# Reading a nanobody interface with acyl-CoA-binding protein

Our target is acyl-CoA-binding protein from Sauria, and our binder is a nanobody of 120 residues. Every structure and binding effect discussed here comes from computation, with nothing measured.

Target sequence: MSEAAFQKAAEEVKQLKSQPTDQEMLQVYSHYKQATVGDVNTGMSKEDAMKAYIAKVEELKGKYGI

Starting design: QVQLQESGGGLVQPGGSLRLSCAASGSIFVFYNVGWYRQAPGKQREQVATIDPAGETDYADSVKGRFTISRDNAKNTVYLQMNSLKPEDTAVYYCNAGLAFSDSPEDTSWGQGTQVTVSS

Residues are numbered sequentially along each chain, without an antibody numbering scheme.

The starting design sits on a largely helical face of the target. In CDR1, binder F31 rests against target V13, P20, M25 and V28, and binder I28 against target L16 and Q19. Binder F29, V30 and the framework residue N73 make backbone hydrogen bonds with Q19, which lies in a target loop. CDR2 gathers around target Y29. In CDR3, binder F101 meets target V13, V28, Y29 and Y32, while binder L99 touches target K14 and binder D107 forms a salt bridge with it.

Each round makes one substitution in the incumbent, the best design so far.

## Round 1: L to Y at position 99

After L to Y at position 99, the binder is predicted to hold the target about as tightly as the incumbent does. In CDR3, leucine touches only target K14. Tyrosine keeps that contact, reaches target A10 and hydrogen-bonds to its backbone. However, binder F29 and V30 lose their backbone hydrogen bonds to target Q19, so gain and loss may cancel. The starting design stays.

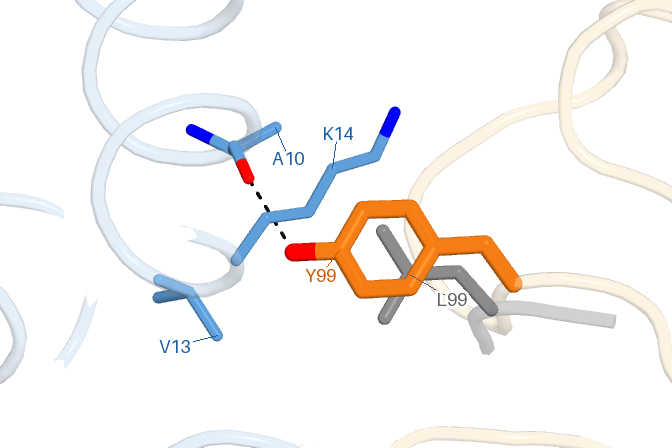
L to Y at position 99, with the old side chain in gray, the new one in orange and target A10, V13 and K14 in blue. Dashes in these pictures mark polar contacts in a single prediction; the text goes by what most predictions agree on, which may be fewer bonds.

## Round 2: D to F at position 52

Against the incumbent, D to F at position 52 likely loses on binding. This CDR2 aspartate lies against target Y29 and hydrogen-bonds to it. Phenylalanine is bulkier and cannot make that bond, a plausible cause, although the variant yields no reliable pose to inspect. The aspartate stays.

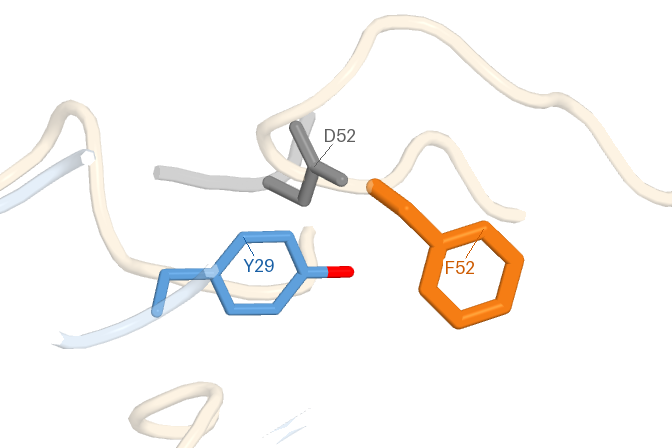
D to F at position 52, beside target Y29.

## Round 3: F to M at position 101

With F to M at position 101, the predicted strength of binding grows. Methionine keeps this CDR3 position's contacts with target V13, V28, Y29 and Y32, and adds target Y53. A flexible hydrophobic chain may fit among these tyrosines better than a rigid ring. Binder I28 also trades target L16 for K14. The variant becomes the incumbent.

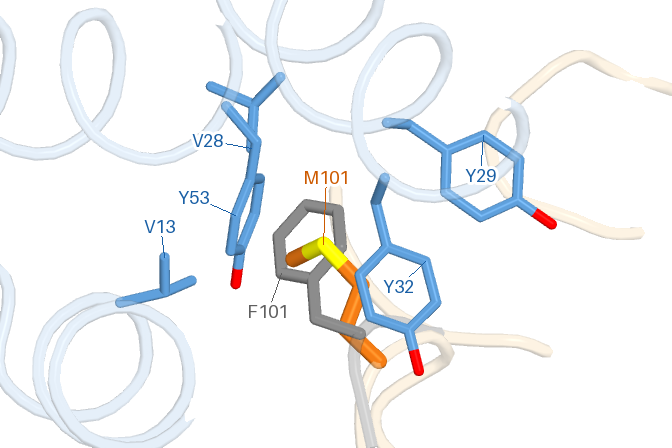
F to M at position 101, among target V13, V28, Y29, Y32 and Y53.

## Round 4: L to Y at position 99

For L to Y at position 99, now alongside M101, the affinity prediction is an improvement over the incumbent. Tyrosine again keeps target K14 and adds packing and a hydrogen bond at target A10. Binder D107 stops packing against K14, but M101 gains a backbone hydrogen bond to target Y32.

This time the bonds to target Q19 survive, which may explain the difference from round 1. A substitution's value can depend on the rest of the binder. Y99 is carried forward.

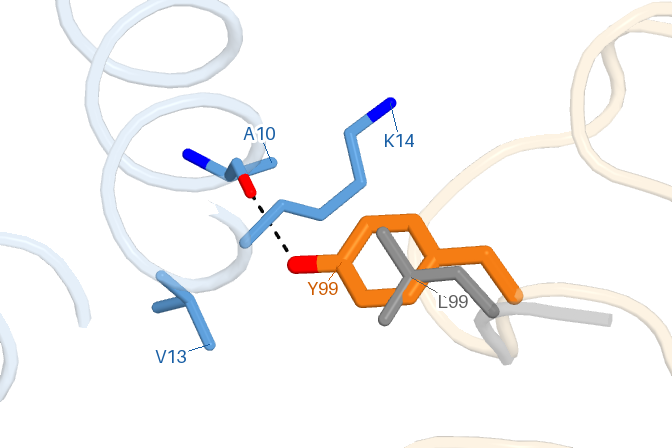
L to Y at position 99, near target A10, V13 and K14.

## Round 5: F to D at position 29

Introducing F to D at position 29 sharply decreases predicted affinity. Binder F29, in CDR1, bonds to target Q19 through its backbone, which aspartate could do in principle, yet no dependable pose emerges. Perhaps the ring helps hold the loop in shape. The incumbent stands.

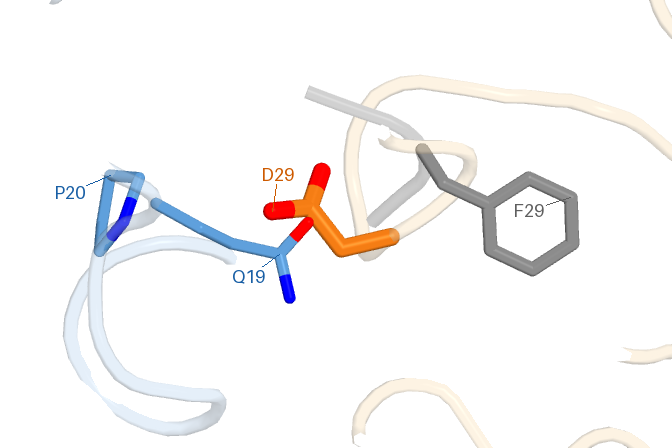
F to D at position 29, with the variant laid onto the earlier design's pose near target Q19 and P20.

## Round 6: F to L at position 29

In binding the target, F to L at position 29 presumably makes the binder far inferior to the incumbent. Leucine has no stable contact with the target, and the backbone bonds from binder positions 29 and 30 to target Q19 vanish. Binder P53 also leaves target M25, and binder A100 leaves target Y29. Hydrophobicity alone apparently cannot replace the ring, so F29 stays.

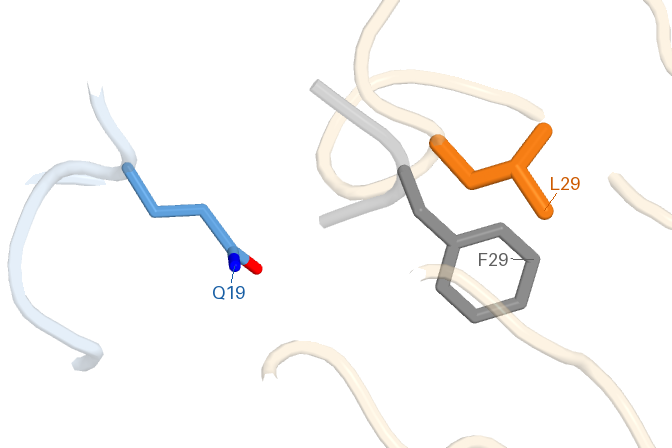
F to L at position 29, beside target Q19.

## Round 7: P to V at position 53

After P to V at position 53, the binder is expected to hold the target more loosely than the incumbent does. Valine touches target M25 and Y29 just as proline does, but its CDR2 neighbors D52 and A54 lose their hold on Y29, including the hydrogen bond. Proline's constrained backbone probably positions them, and it is retained.

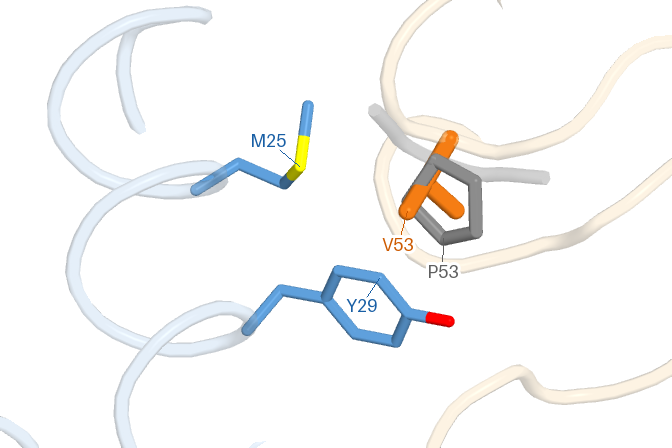
P to V at position 53, against target M25 and Y29.

## Round 8: Y to G at position 32

Against the incumbent, Y to G at position 32 likely loses on binding by a wide margin. Binder Y32, in CDR1, only grazes target K14, and the glycine variant has no trustworthy pose. So small a contact hardly explains the drop. Swapping a large ring for flexible glycine may instead loosen the binding loops. Nothing is carried forward.

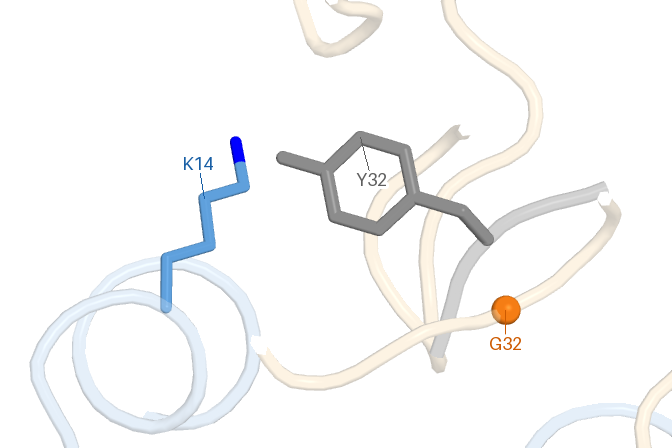
Y to G at position 32, near target K14.

## Round 9: S to F at position 27

With S to F at position 27, the computed strength of binding grows. This CDR1 serine merely brushes target K14, and phenylalanine makes no lasting target contact. Far along the chain, binder S102 gains a backbone hydrogen bond to target Y32. The effect seems indirect, and the contacts do not show how it arises. F27 joins the incumbent.

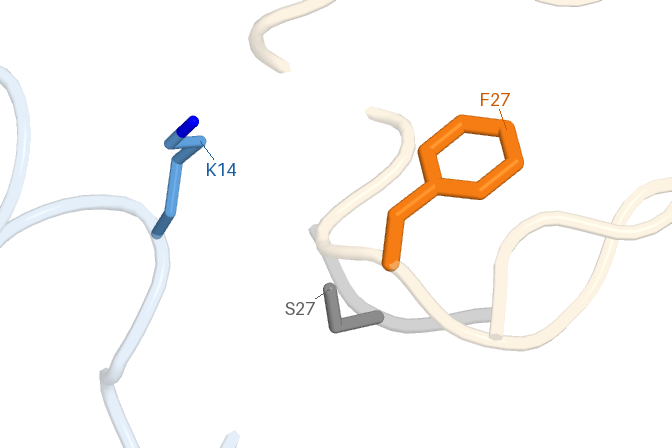
S to F at position 27, near target K14.

## Round 10: F to Y at position 31

For F to Y at position 31, the affinity prediction is a steep decline from the incumbent. Binder F31 occupies a hydrophobic patch formed by target V13, P20, M25 and V28. Tyrosine adds a hydroxyl at the ring's tip, which may be buried without a partner, but there is no reliable pose to confirm this. The substitution is dropped.

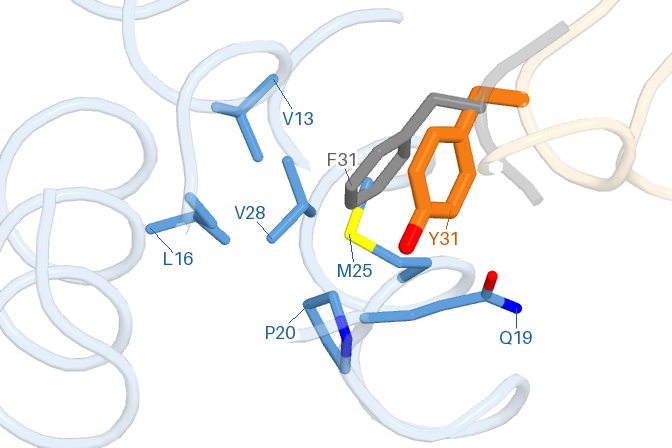
F to Y at position 31, among target V13, L16, Q19, P20, M25 and V28.

## Round 11: I to K at position 28

Introducing I to K at position 28 greatly decreases predicted affinity. Lysine rests against target Q19, as isoleucine does, but binder F29, V30 and N73 all lose their backbone bonds to that glutamine. A long, charged side chain seems to disturb how CDR1 meets the target loop. Isoleucine stays.

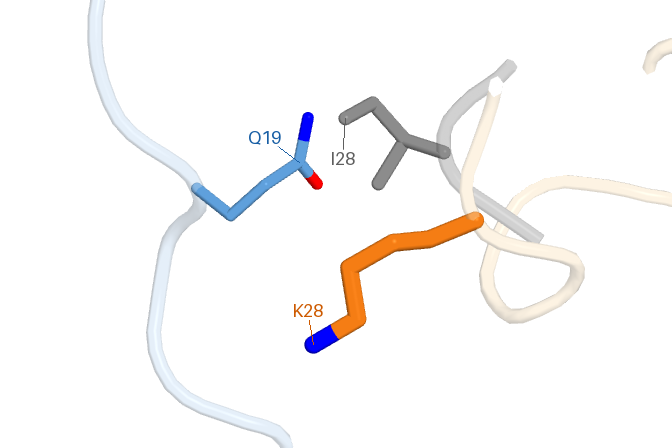
I to K at position 28, with the old binder laid onto the new pose beside target Q19.

## Round 12: F to S at position 29

In binding the target, F to S at position 29 presumably leaves the binder far inferior to the incumbent. Serine hydrogen-bonds to target Q19 in place of the former backbone bond, while binder I28 loses its contact with Q19. Charged, aliphatic and small polar replacements have now all fared badly here, which suggests a structural role for the ring. F29 remains.

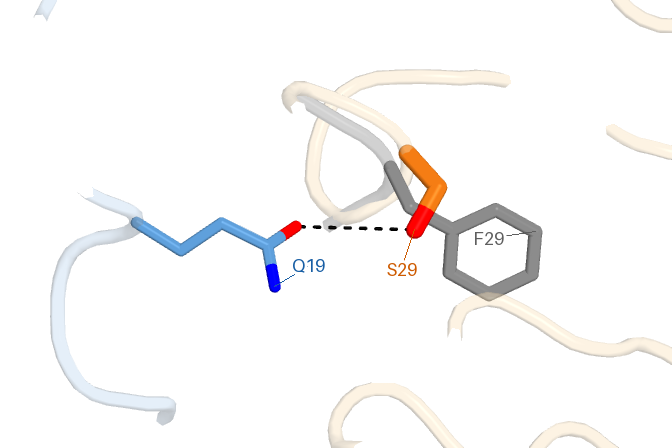
F to S at position 29, beside target Q19.

## Round 13: F to L at position 31

After F to L at position 31, the binder is predicted to grip the target more loosely than the incumbent does. Leucine keeps target M25 but gives up V13, P20 and V28. Binder I28 picks up target V13 and M25, binder V30 swaps target Q19 for D22, and the backbone bonds from F29 and V30 to Q19 disappear. Leucine looks too small for the patch, and CDR1 appears to shift in response. The incumbent stands.

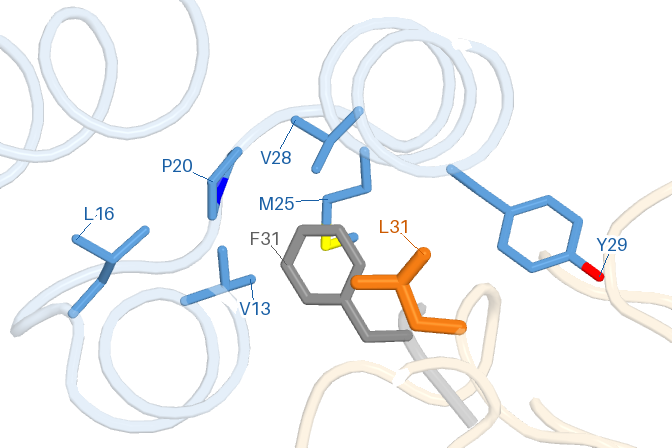
F to L at position 31, among target V13, L16, P20, M25, V28 and Y29.

## Round 14: F to W at position 31

Against the incumbent, F to W at position 31 likely wins on binding. Tryptophan keeps target V13, P20, M25 and V28, reaches target L60 and hydrogen-bonds to the backbone of V13. Binder V30 gains target P20, while binder M101 gives up V13.

The larger ring seems to fill the patch more fully, and its NH finds a partner where tyrosine's hydroxyl perhaps could not. W31 is carried forward.

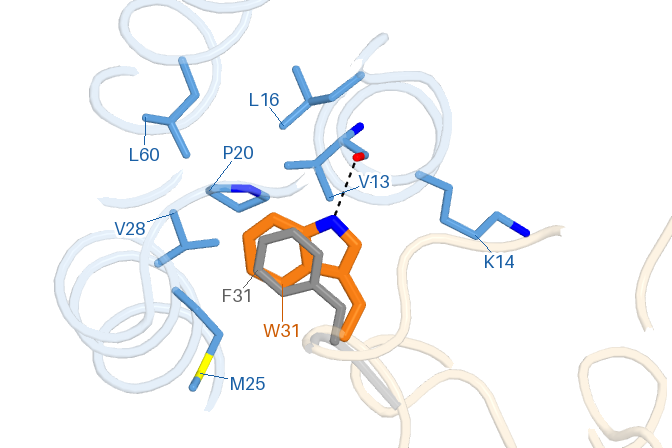
F to W at position 31, among target V13, K14, L16, P20, M25, V28 and L60.

## Round 15: T to N at position 108

With T to N at position 108, the predicted strength of binding stays about the same. Neither residue makes a persistent target contact from this CDR3 position, so exchanging one small polar side chain for another plausibly matters little. The incumbent keeps threonine.

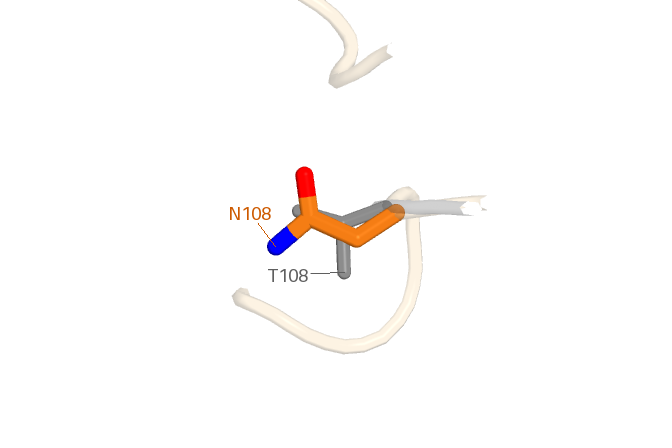
T to N at position 108, with no target residue close enough to be drawn.

## Round 16: Y to I at position 32

For Y to I at position 32, the affinity prediction is a decline from the incumbent. Isoleucine lacks even tyrosine's light touch on target K14. Binder I28 gains K14, but binder Y99 loses its packing and hydrogen bond at target A10, and M101 loses its backbone bond to target Y32. Together with round 8, this suggests that the binder's own Y32 supports the loops, particularly CDR3. It stays.

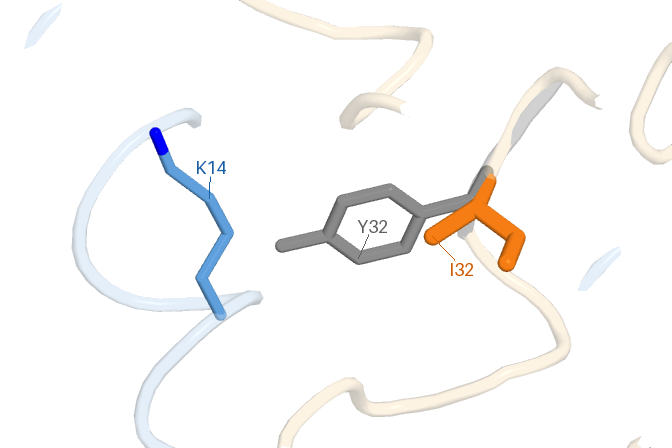
Y to I at position 32, near target K14.

## Round 17: V to A at position 30

Introducing V to A at position 30 sharply decreases predicted affinity. In CDR1, valine touches target Q19, P20 and M25 and makes a backbone bond to Q19, whereas alanine keeps only M25. Binder F29 also loses its bond to Q19, W31 loses target L60, and P53 loses target M25. Valine's branched side chain probably helps seat the whole loop, and it is retained.

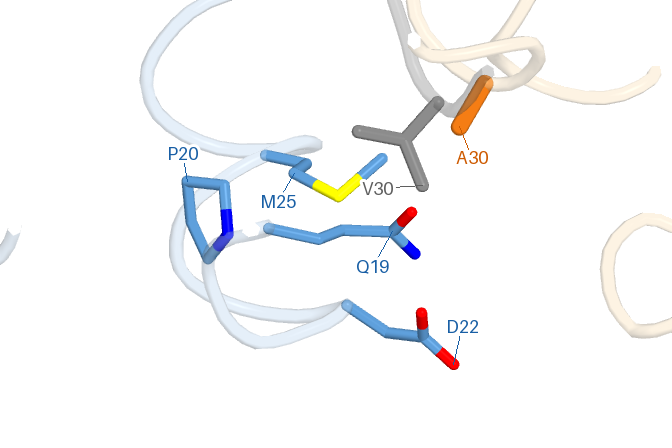
V to A at position 30, near target Q19, P20, D22 and M25.

## The resulting design

The best design carries S to F at position 27, F to W at position 31, L to Y at position 99 and F to M at position 101. It is predicted to bind far better than the start, with a confidently modelled interface.

Final design: QVQLQESGGGLVQPGGSLRLSCAASGFIFVWYNVGWYRQAPGKQREQVATIDPAGETDYADSVKGRFTISRDNAKNTVYLQMNSLKPEDTAVYYCNAGYAMSDSPEDTSWGQGTQVTVSS

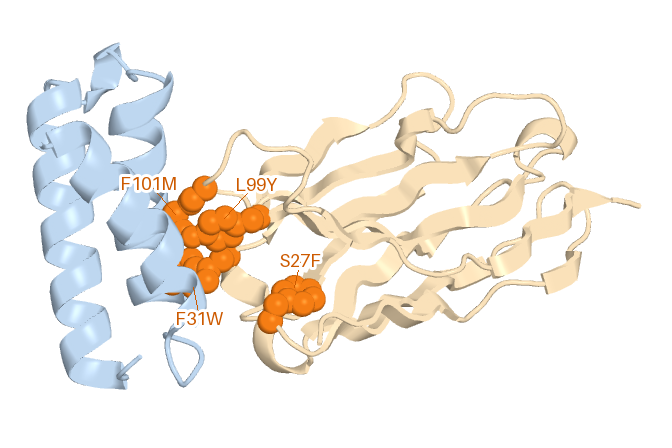
The whole final complex, with the target in pale blue, the binder in pale orange and the side chains that differ from the start as orange spheres.

## What this target wants from a binder

The predictions favor a large aromatic residue at binder position 31, filling the patch of target V13, P20, M25, V28 and L60. Tryptophan does best, and also bonds to the target backbone. In CDR3 they favor flexible, hydrophobic M101 among target Y29, Y32 and Y53 and, with that methionine present, Y99 reaching target A10.

They also favor preserving the backbone bonds to target Q19, with hydrophobic I28, aromatic F29 and branched V30 in place. At target Y29, they favor hydrogen-bonding D52 beside rigid P53. Aromatic residues at binder positions 27 and 32 appear to help despite little or no direct contact.

The substitutions to avoid, on these predictions, are lysine at binder position 28, loss of the ring at 29 or 32, alanine at 30, tyrosine or leucine at 31, phenylalanine at 52 and valine at 53.